The target was a protein from Rathayibacter, or possibly a single domain of it, that contains a ribonuclease fold. The site examined was a surface made mostly of loops, and the binder was a 122-residue nanobody.

Target sequence: MPERPTTLLERLDTTGEKFPNIRGGQTYDNRPEEGYMFLPTARSDGSPISYKEYDLYPKVPGQKRGLERLVTGDDGSAYYTSDHYHNFIQIRGEQ

Starting nanobody: QVQLQESGGGSVQAGGSLTLSCAASGYLYRVEYFGWFRQAPGKENEGVAAIDVYDGDATYADSVKGRFTISRDNAKDTVYLRMNSLKPEDTAIYYCASARDGYDIFSGYNYWGQGTQVTVSS

The predicted pose of the binder on its target:
């Protein structure tokens, strides 16, 4: 896993800010779908988790948006995808 | 599963205008781009315009820049292609398509409409 997702996560933790001039901070709709990794829906206490997503890089003119995302849960969890949500690597679990 | 349906094609004289519509339905959540493509008789399918669903950023083929405008109505899940200053070489079947991922603005489109004919006479 590259370091950039961890760098963004640390920035969010300490400042509340995403990378400047890069997309992010919108709701990620975590739902079951064939071919996509399903993330946890609830905390250990049973309350629901809401997710946000962030791009890692600015859009390159003339190209589609890149595939890499950081996804953060409001339970403190964080996940990285390099393949547009098909697979995630867990950075950390519920805090 | 995305369903796309084009409308608004027809015949027009050179210099005229048409607006095509593409109604999108089904599971649109992960769609990141809509595009218009065309296939003229005896030619390969070519990308015409694409729009980023997040910010509305548009990209155009050089052959249509300044004449065509792609736009999107988020509330109605409808994509438009406004075609001005039409030329006989714009005659083609026009297709709407959607894409979830990929690096090339005119590749990686997974779902396609059935097409609408545009005919431009001199």
């Amino acid at each position: 896993m590259p370091e950039r997702p961890t760098t963004l996560l640390e920035r969010l933790d300490t400042t509340g800010e995403k990378f400047p001039n890069i997309r992010g901070g919108q709701t990620y709709d975590n739902r079951p779908e064939e071919g996509y990794m399903f993330l946890p829906t609830a905390r250990s206490d049973g309350s629901p988790i809401s997710y946000k997503e962030y791009d890692l890089y600015p859009k390159v003119p003339g190209q589609k948006r890149g595939l890499e995302r950081l996804v953060t849960g409001d339970d403190g969890s964080a996940y990285y995808t390099s393949d547009h949500y098909h697979n995630f690597i867990q950075i950390r679990g519920e805090q | 599963q995305v369903q796309l349906q084009e409308s608004g094609g027809g015949s027009v004289q050179a210099g005229g205008s048409l607006t095509l519509s593409c109604a999108a339905s089904g599971y649109l959540y992960r769609v990141e781009y809509f595009g218009w493509f065309r296939q003229a008789p005896g030619k390969e399918n070519e990308g015409v315009a694409a729009i980023d669903v997040y910010d509305g950023d548009a990209t155009y083929a050089d052959s249509v820049k300044g004449r065509f405008t792609i736009s999107r109505d988020n509330a109605k899940d409808t994509v438009y292609l406004r075609m001005n200053s039409l030329k006989p070489e714009d005659t083609a079947i026009y297709y709407c398509a959607s894409a979830r991922d990929g690096y090339d603005i005119f590749s990686g489109y997974n779902y396609w409409g059935q097409g609408t004919q545009v005919t431009v006479s001199s």

The site comprised target loop residues R23, T27–D29, R31, E33, E34, Y36, K59, P61–E68 and D83–H86, with E53 and R69 on strands. Numbering is sequential along each chain and follows no antibody scheme. All structures and effects described here were computed, and none was tested by experiment. Each variant was built on the best design so far, called the reference, and its swaps were discarded unless stated otherwise.

The first variant combined Y27I and E32W in CDR1. Neither original residue had assignable contacts, because the starting nanobody could not be placed reliably on the target. As modeled, the pair appeared to leave binding unaffected, and the placement remained uncertain.

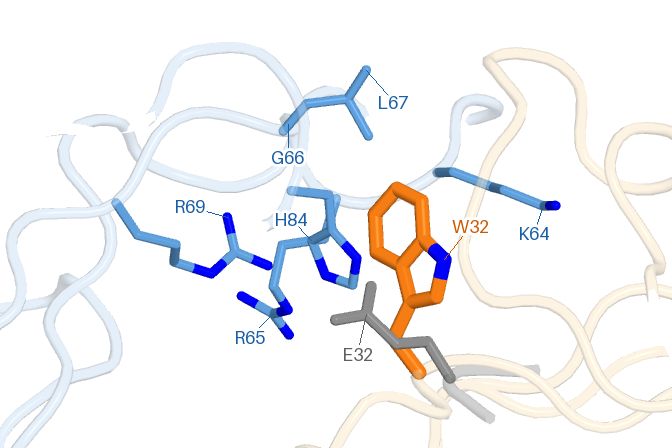
E32W near target K64, R65, R69 and H84, with the old side chain gray, the new one orange and target residues blue. Each close-up shows one of several predicted models, with close polar atoms joined by dashes; some don't hold up in repeat predictions, and the text doesn't count them.

Y33D replaced another CDR1 residue of undefined contacts. The predicted effect was affinity-enhancing, and this variant became the reference. The nanobody now had a defined pose, in which D33 formed a salt bridge with target K64. A carboxylate facing this lysine-rich loop probably helped anchor it.

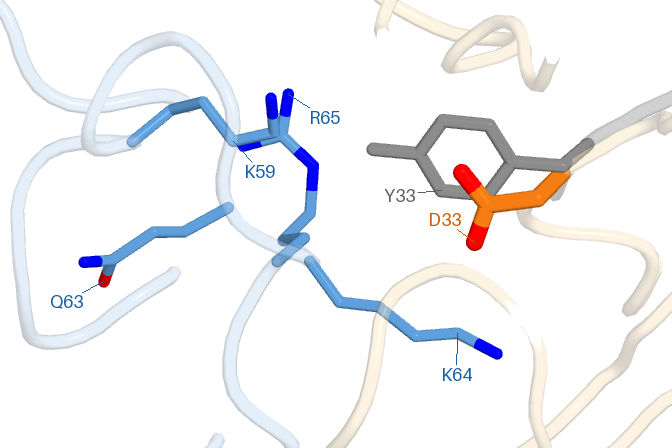
Y33D with target K59, Q63, K64 and R65.

Y27L and D104R altered a tyrosine resting on target R31 and a CDR3 aspartate grazing target K64. The calculation gave essentially no change in affinity. L27 made no lasting contact and R104 remained marginal, while binder Y29 picked up target R31 and E33, possibly in compensation.

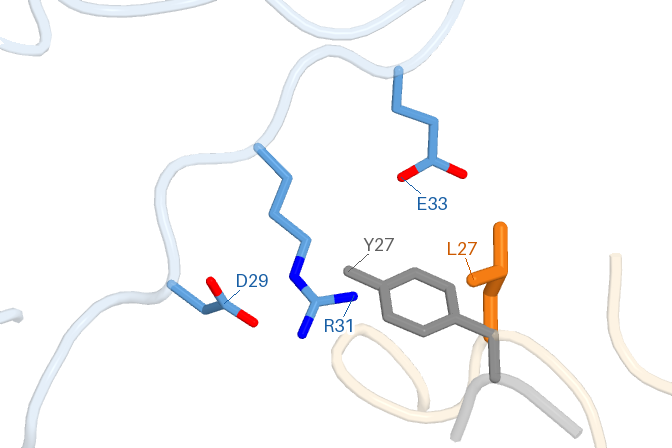
Y27L with target D29, R31 and E33.

I105Y enlarged a CDR3 residue lying against target G62, Q63 and K64. The resulting binder was predicted to match the reference. The ring covered the same stretch, while binder D52 lost its salt bridge to target K59, so the added bulk seemed to bring no net benefit here.

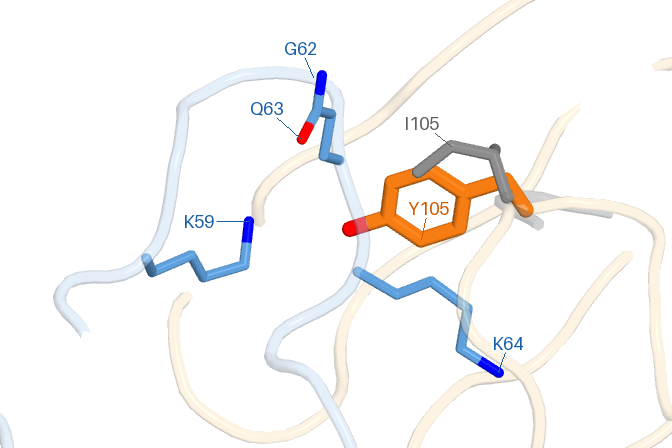
I105Y with target K59, G62, Q63 and K64.

R30K and S107R were applied together. R30 had paired with target E33 and leaned on Y36, and S107 had hydrogen-bonded through its backbone to target K64. On this prediction, the swaps would weaken binding. K30 moved to target Y28 and Y85 without a salt bridge. R107 kept the backbone bond but brought positive charge near a lysine, so either swap could have been responsible.

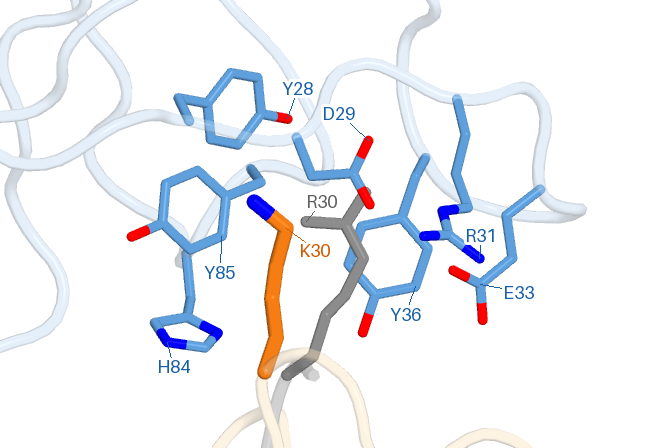
R30K with target Y28, R31, E33, Y36 and Y85.

Y103R changed a CDR3 tyrosine in contact with target L67. In the model, binding appeared unaffected. R103 also lay against L67, suggesting that the aliphatic part of arginine could stand in for the ring.

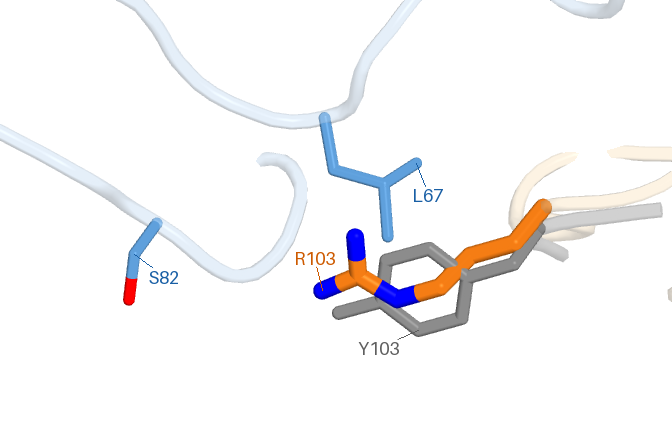
Y103R with target L67 and S82.

Y27D, R30D and D52E involved residues contacting target R31, target E33 and Y36, and target K59 and R65, respectively. The combination was predicted to be affinity-reducing, and no reliable pose remained. D30 would have faced target E33 with a like charge, a plausible cause that was not isolated.

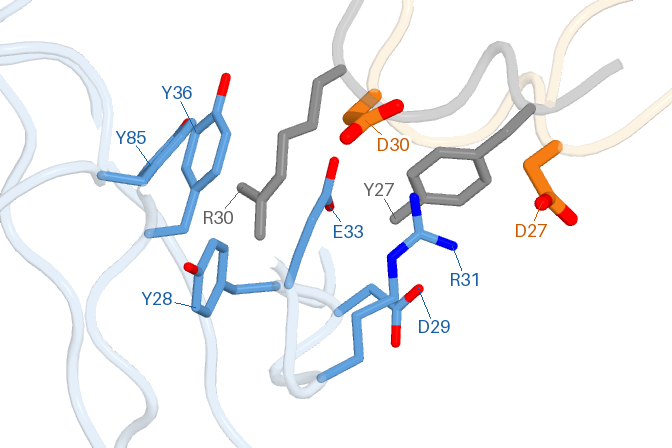
R30D and Y27D with target D29, R31, E33 and Y36.

The next variant carried D55S, R100E and D101H. D55 had paired with target R65. R100 had paired with target E33 and bonded through its backbone to H84, and D101 had hydrogen-bonded to target K64, H84 and H86. The computed result was a loss in affinity, with the placement becoming uncertain. Removing or reversing several complementary charges at once probably explained it.

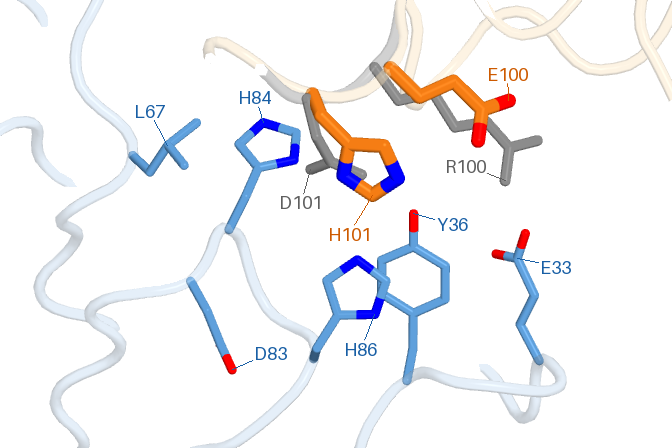
D101H and R100E, superposed on the reference pose, with target E33, Y36, H84 and H86.

R30Y and D101N replaced the arginine at target E33 and Y36 and the aspartate bonded to target K64, H84 and H86. This binder was predicted to underperform the reference. Y30 hydrogen-bonded to target Y28 and nestled among Y28, E33, Y36 and Y85, but N101 gave up the aspartate's bonds and only rested on target L67. That loss may have outweighed any gain from the ring.

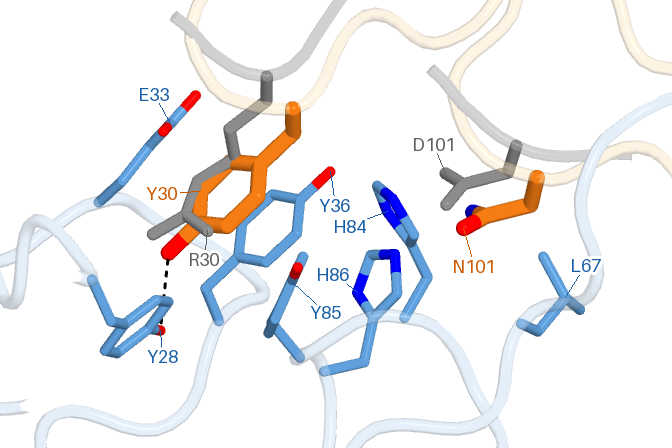
R30Y and D101N with target Y28, E33, Y36, L67, H84, Y85 and H86.

S107G removed the side chain of a CDR3 serine whose backbone bonded to target K64. According to the prediction, binding would be far weaker, and the pose was no longer defined. Glycine can make the same backbone bond, so contacts alone did not explain this. Its flexibility may have unsettled the loop.

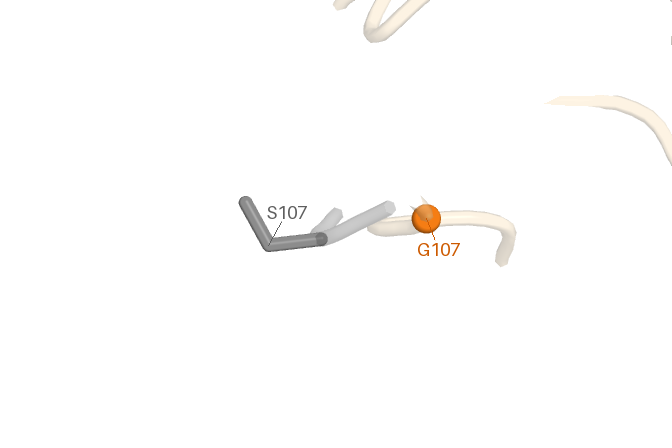
S107G, with no target residue near enough to be drawn.

Y27R, Y54F and G108P were combined. Y27 had touched target R31, Y54 in CDR2 had lain against target R23 and R65, and G108 had no stable contact. As modeled, the swaps appeared to impair binding severely, leaving no dependable pose. An arginine beside target R31, a missing hydroxyl and a proline constraining CDR3 were all possible causes.

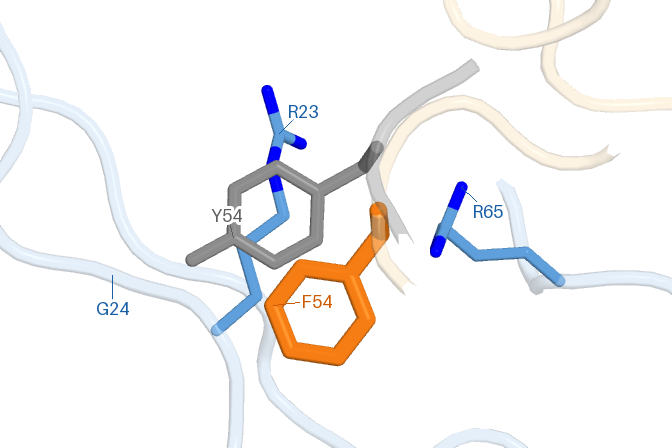
Y54F with target R23, G24 and R65.

R30Y was then paired with R100T. Both arginines had formed salt bridges with target E33, with R30 also touching Y36 and the R100 backbone bonding to H84. The pair was predicted to be strongly affinity-enhancing and entered the reference. Y30 hydrogen-bonded to target Y28 and fitted among Y28, E33, Y36, H84 and Y85, while T100 kept the backbone bond. Binder Y27 and Y29 also gained contacts with target D29 and Y28, respectively. This tyrosine-lined patch seemed to suit a ring, although the retention of binder D101 or the smaller T100 could each explain the contrast with the earlier R30Y variant.

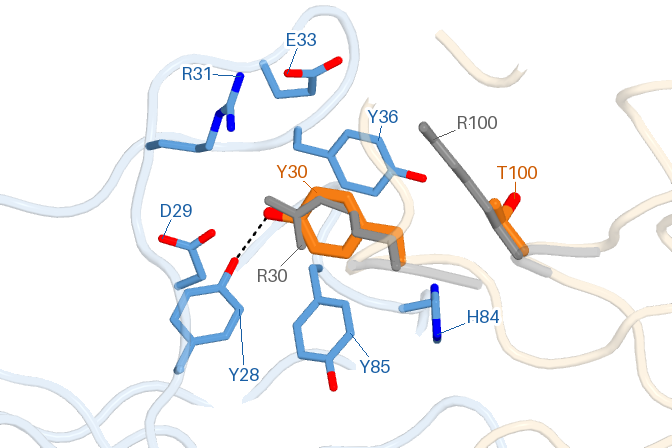
R30Y and R100T with target Y28, E33, Y36, H84 and Y85.

Y29R and D57E came next. Binder Y29 had lain along target Y28 and D29, hydrogen-bonding to E53 and to the backbone of T27 and D29. Binder D57, in CDR2, had paired with target K59 and bonded to the G62 backbone. The calculation indicated a loss in affinity. R29 only brushed target D29, whereas E57 kept the aspartate's interactions and added target P61, making the lost tyrosine the likelier cause.

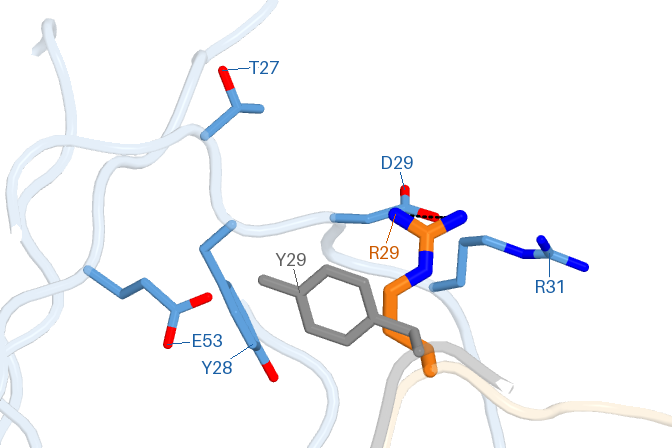
Y29R with target T27, Y28, D29 and E53.

D57E was also combined with Y103R, altering the residues that met target K59 and G62 and target L67, respectively. This binder was predicted to outperform the reference and replaced it. E57 again added P61, and binder D55 settled against target K59, while R103 only skimmed target K64, L67 and S82. Since Y103R had been neutral on an earlier reference, the longer glutamate was a plausible contributor, but it was never tested alone.

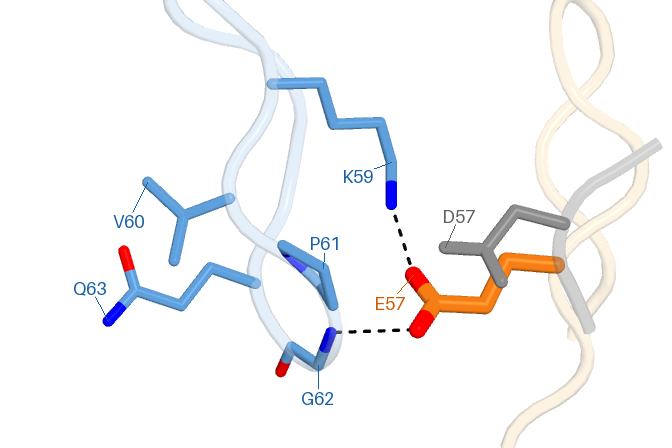
D57E with target K59, P61 and G62.

A58T, D104E and I105Y were introduced together. A58 had no persistent contact, D104 had grazed target K64, and I105 now only skirted target G62 and K64. On this prediction binding would be stronger, and all three swaps were retained. T58 stayed clear of the target, the E104 backbone bonded to target K64, and Y105 covered target G62–K64 while hydrogen-bonding to K59. Binder R103 gained a main-chain bond to target K64 and a salt bridge with E68. CDR3 apparently seated more closely, and because I105Y alone had earlier been neutral, the benefit probably depended on its surroundings.

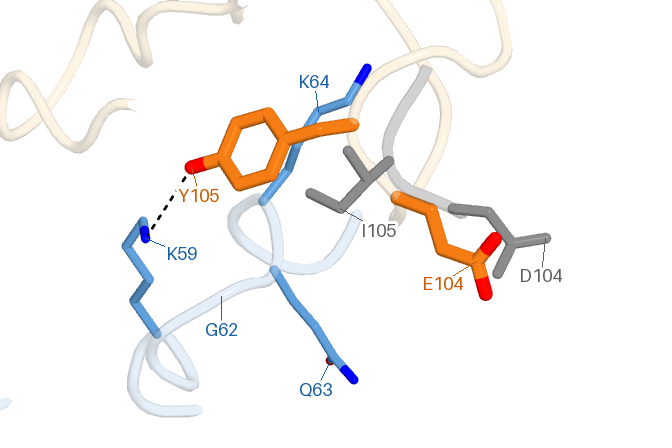
I105Y and D104E with target K59, G62, Q63 and K64.

Y105Q replaced the tyrosine spanning target K59 and G62–K64. In the model it appeared to impair binding. Q105 made only a hydrogen bond to the G62 backbone, and binder D52 and Y54 lost their hold on target K59. In this reference, a polar group evidently could not replace the ring's broad nonpolar face.

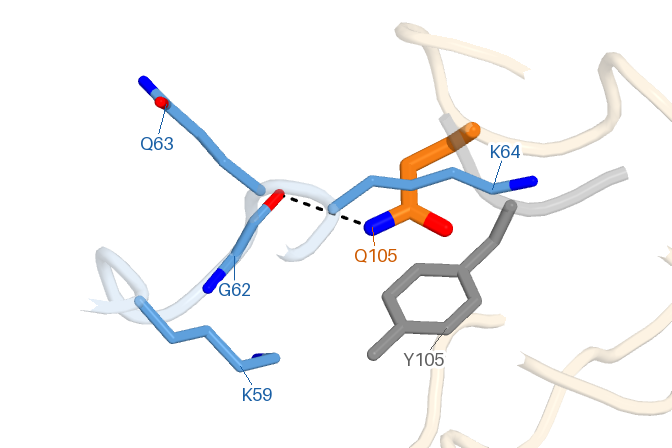
Y105Q with target K59, G62, Q63 and K64.

Y29D changed the binder tyrosine that engaged target T27–D29 and E53. The swap was predicted to be affinity-reducing. Those interactions disappeared, and the new carboxylate sat close to the like-charged target D29. Because arginine had also fitted poorly here, the lost ring and hydroxyl probably mattered in addition to repulsion.

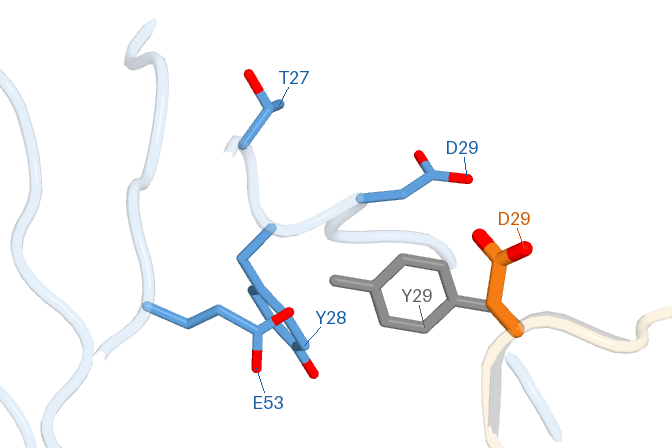
Y29D with target T27, Y28, D29 and E53.

Y27D, D33R and D101E formed another variant. Binder Y27 had bonded to target D29 and touched R31 and E33, binder D33 had paired with target K64, and D101 had bonded to target K64 and H86. The computed outcome was a large loss in affinity. The nanobody adopted a different pose, with D27 at target K59, E101 at target R23 and R65, and R33 making no lasting contact. Reversing the charge facing K64 may have dislodged it, though the other swaps could have contributed.

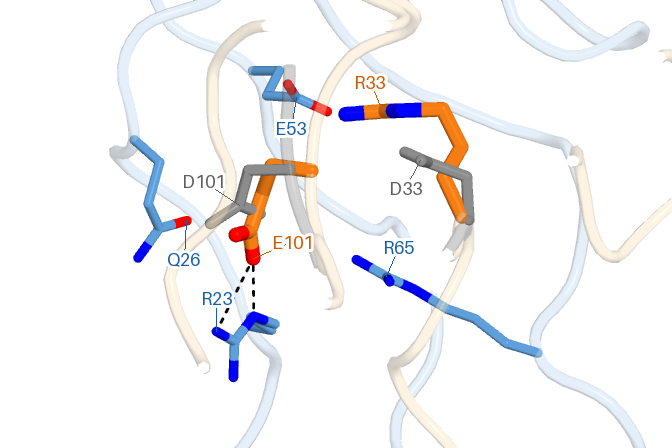
D101E and D33R, with the reference superposed on the variant's pose, near target R23, Q26, E53 and R65.

Y30M and Y105E replaced the tyrosines lying in the target's Y28, E33, Y36 and Y85 patch and across its K59–K64 loop. This binder was predicted to fall far short of the reference. M30 touched target Y36, H84 and Y85 but lost Y28, and E105 scarcely reached target G62 and K64. Ring packing and hydroxyl bonds were lost on both sides of the site, which probably accounted for the decline.

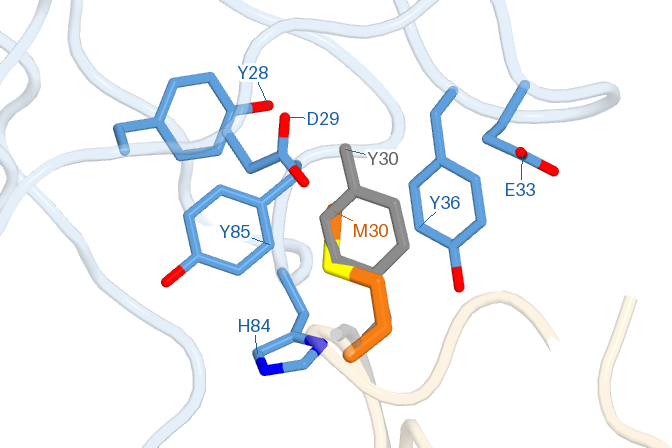
Y30M with target Y28, E33, Y36, H84 and Y85.

The best design overall carried R30Y, Y33D, D57E, A58T, R100T, Y103R, D104E and I105Y. It had a confidently modeled interface and was predicted to bind far better than the starting nanobody.

Final nanobody: QVQLQESGGGSVQAGGSLTLSCAASGYLYYVEDFGWFRQAPGKENEGVAAIDVYDGETTYADSVKGRFTISRDNAKDTVYLRMNSLKPEDTAIYYCASATDGREYFSGYNYWGQGTQVTVSS

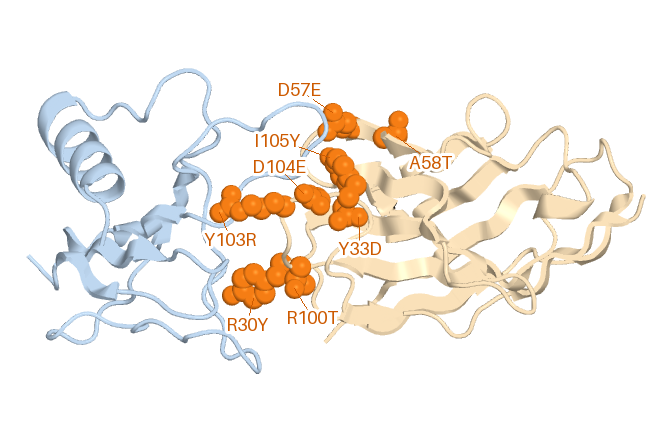
The final complex, with the target pale blue, the binder pale orange and side chains differing from the start as orange spheres.

The predictions favored acidic binder residues facing the target's basic loop: D33 at K64, and D52, D55 and E57 around K59. Binder E32 also paired with target R65 and R69, although it was not varied once a pose existed. Tyrosines were favored at binder position 29 along target T27–D29, at 30 in the patch around target Y28, Y36 and Y85, and, in the later designs, at 105 over target G62–K64. Binder Y27 and Y54 added further packing. The favored CDR3 held target K64 through the backbone of residues 101, 103, 104 and 107, with T100 and D101 reaching target H84 and H86, respectively. The predictions argued against glycine at binder position 107, against charged or flexible replacements for the tyrosines at 29, 30 and 105 in the final interface and, from combined swaps only, against positive charge at 33 or any departure from aspartate at 101.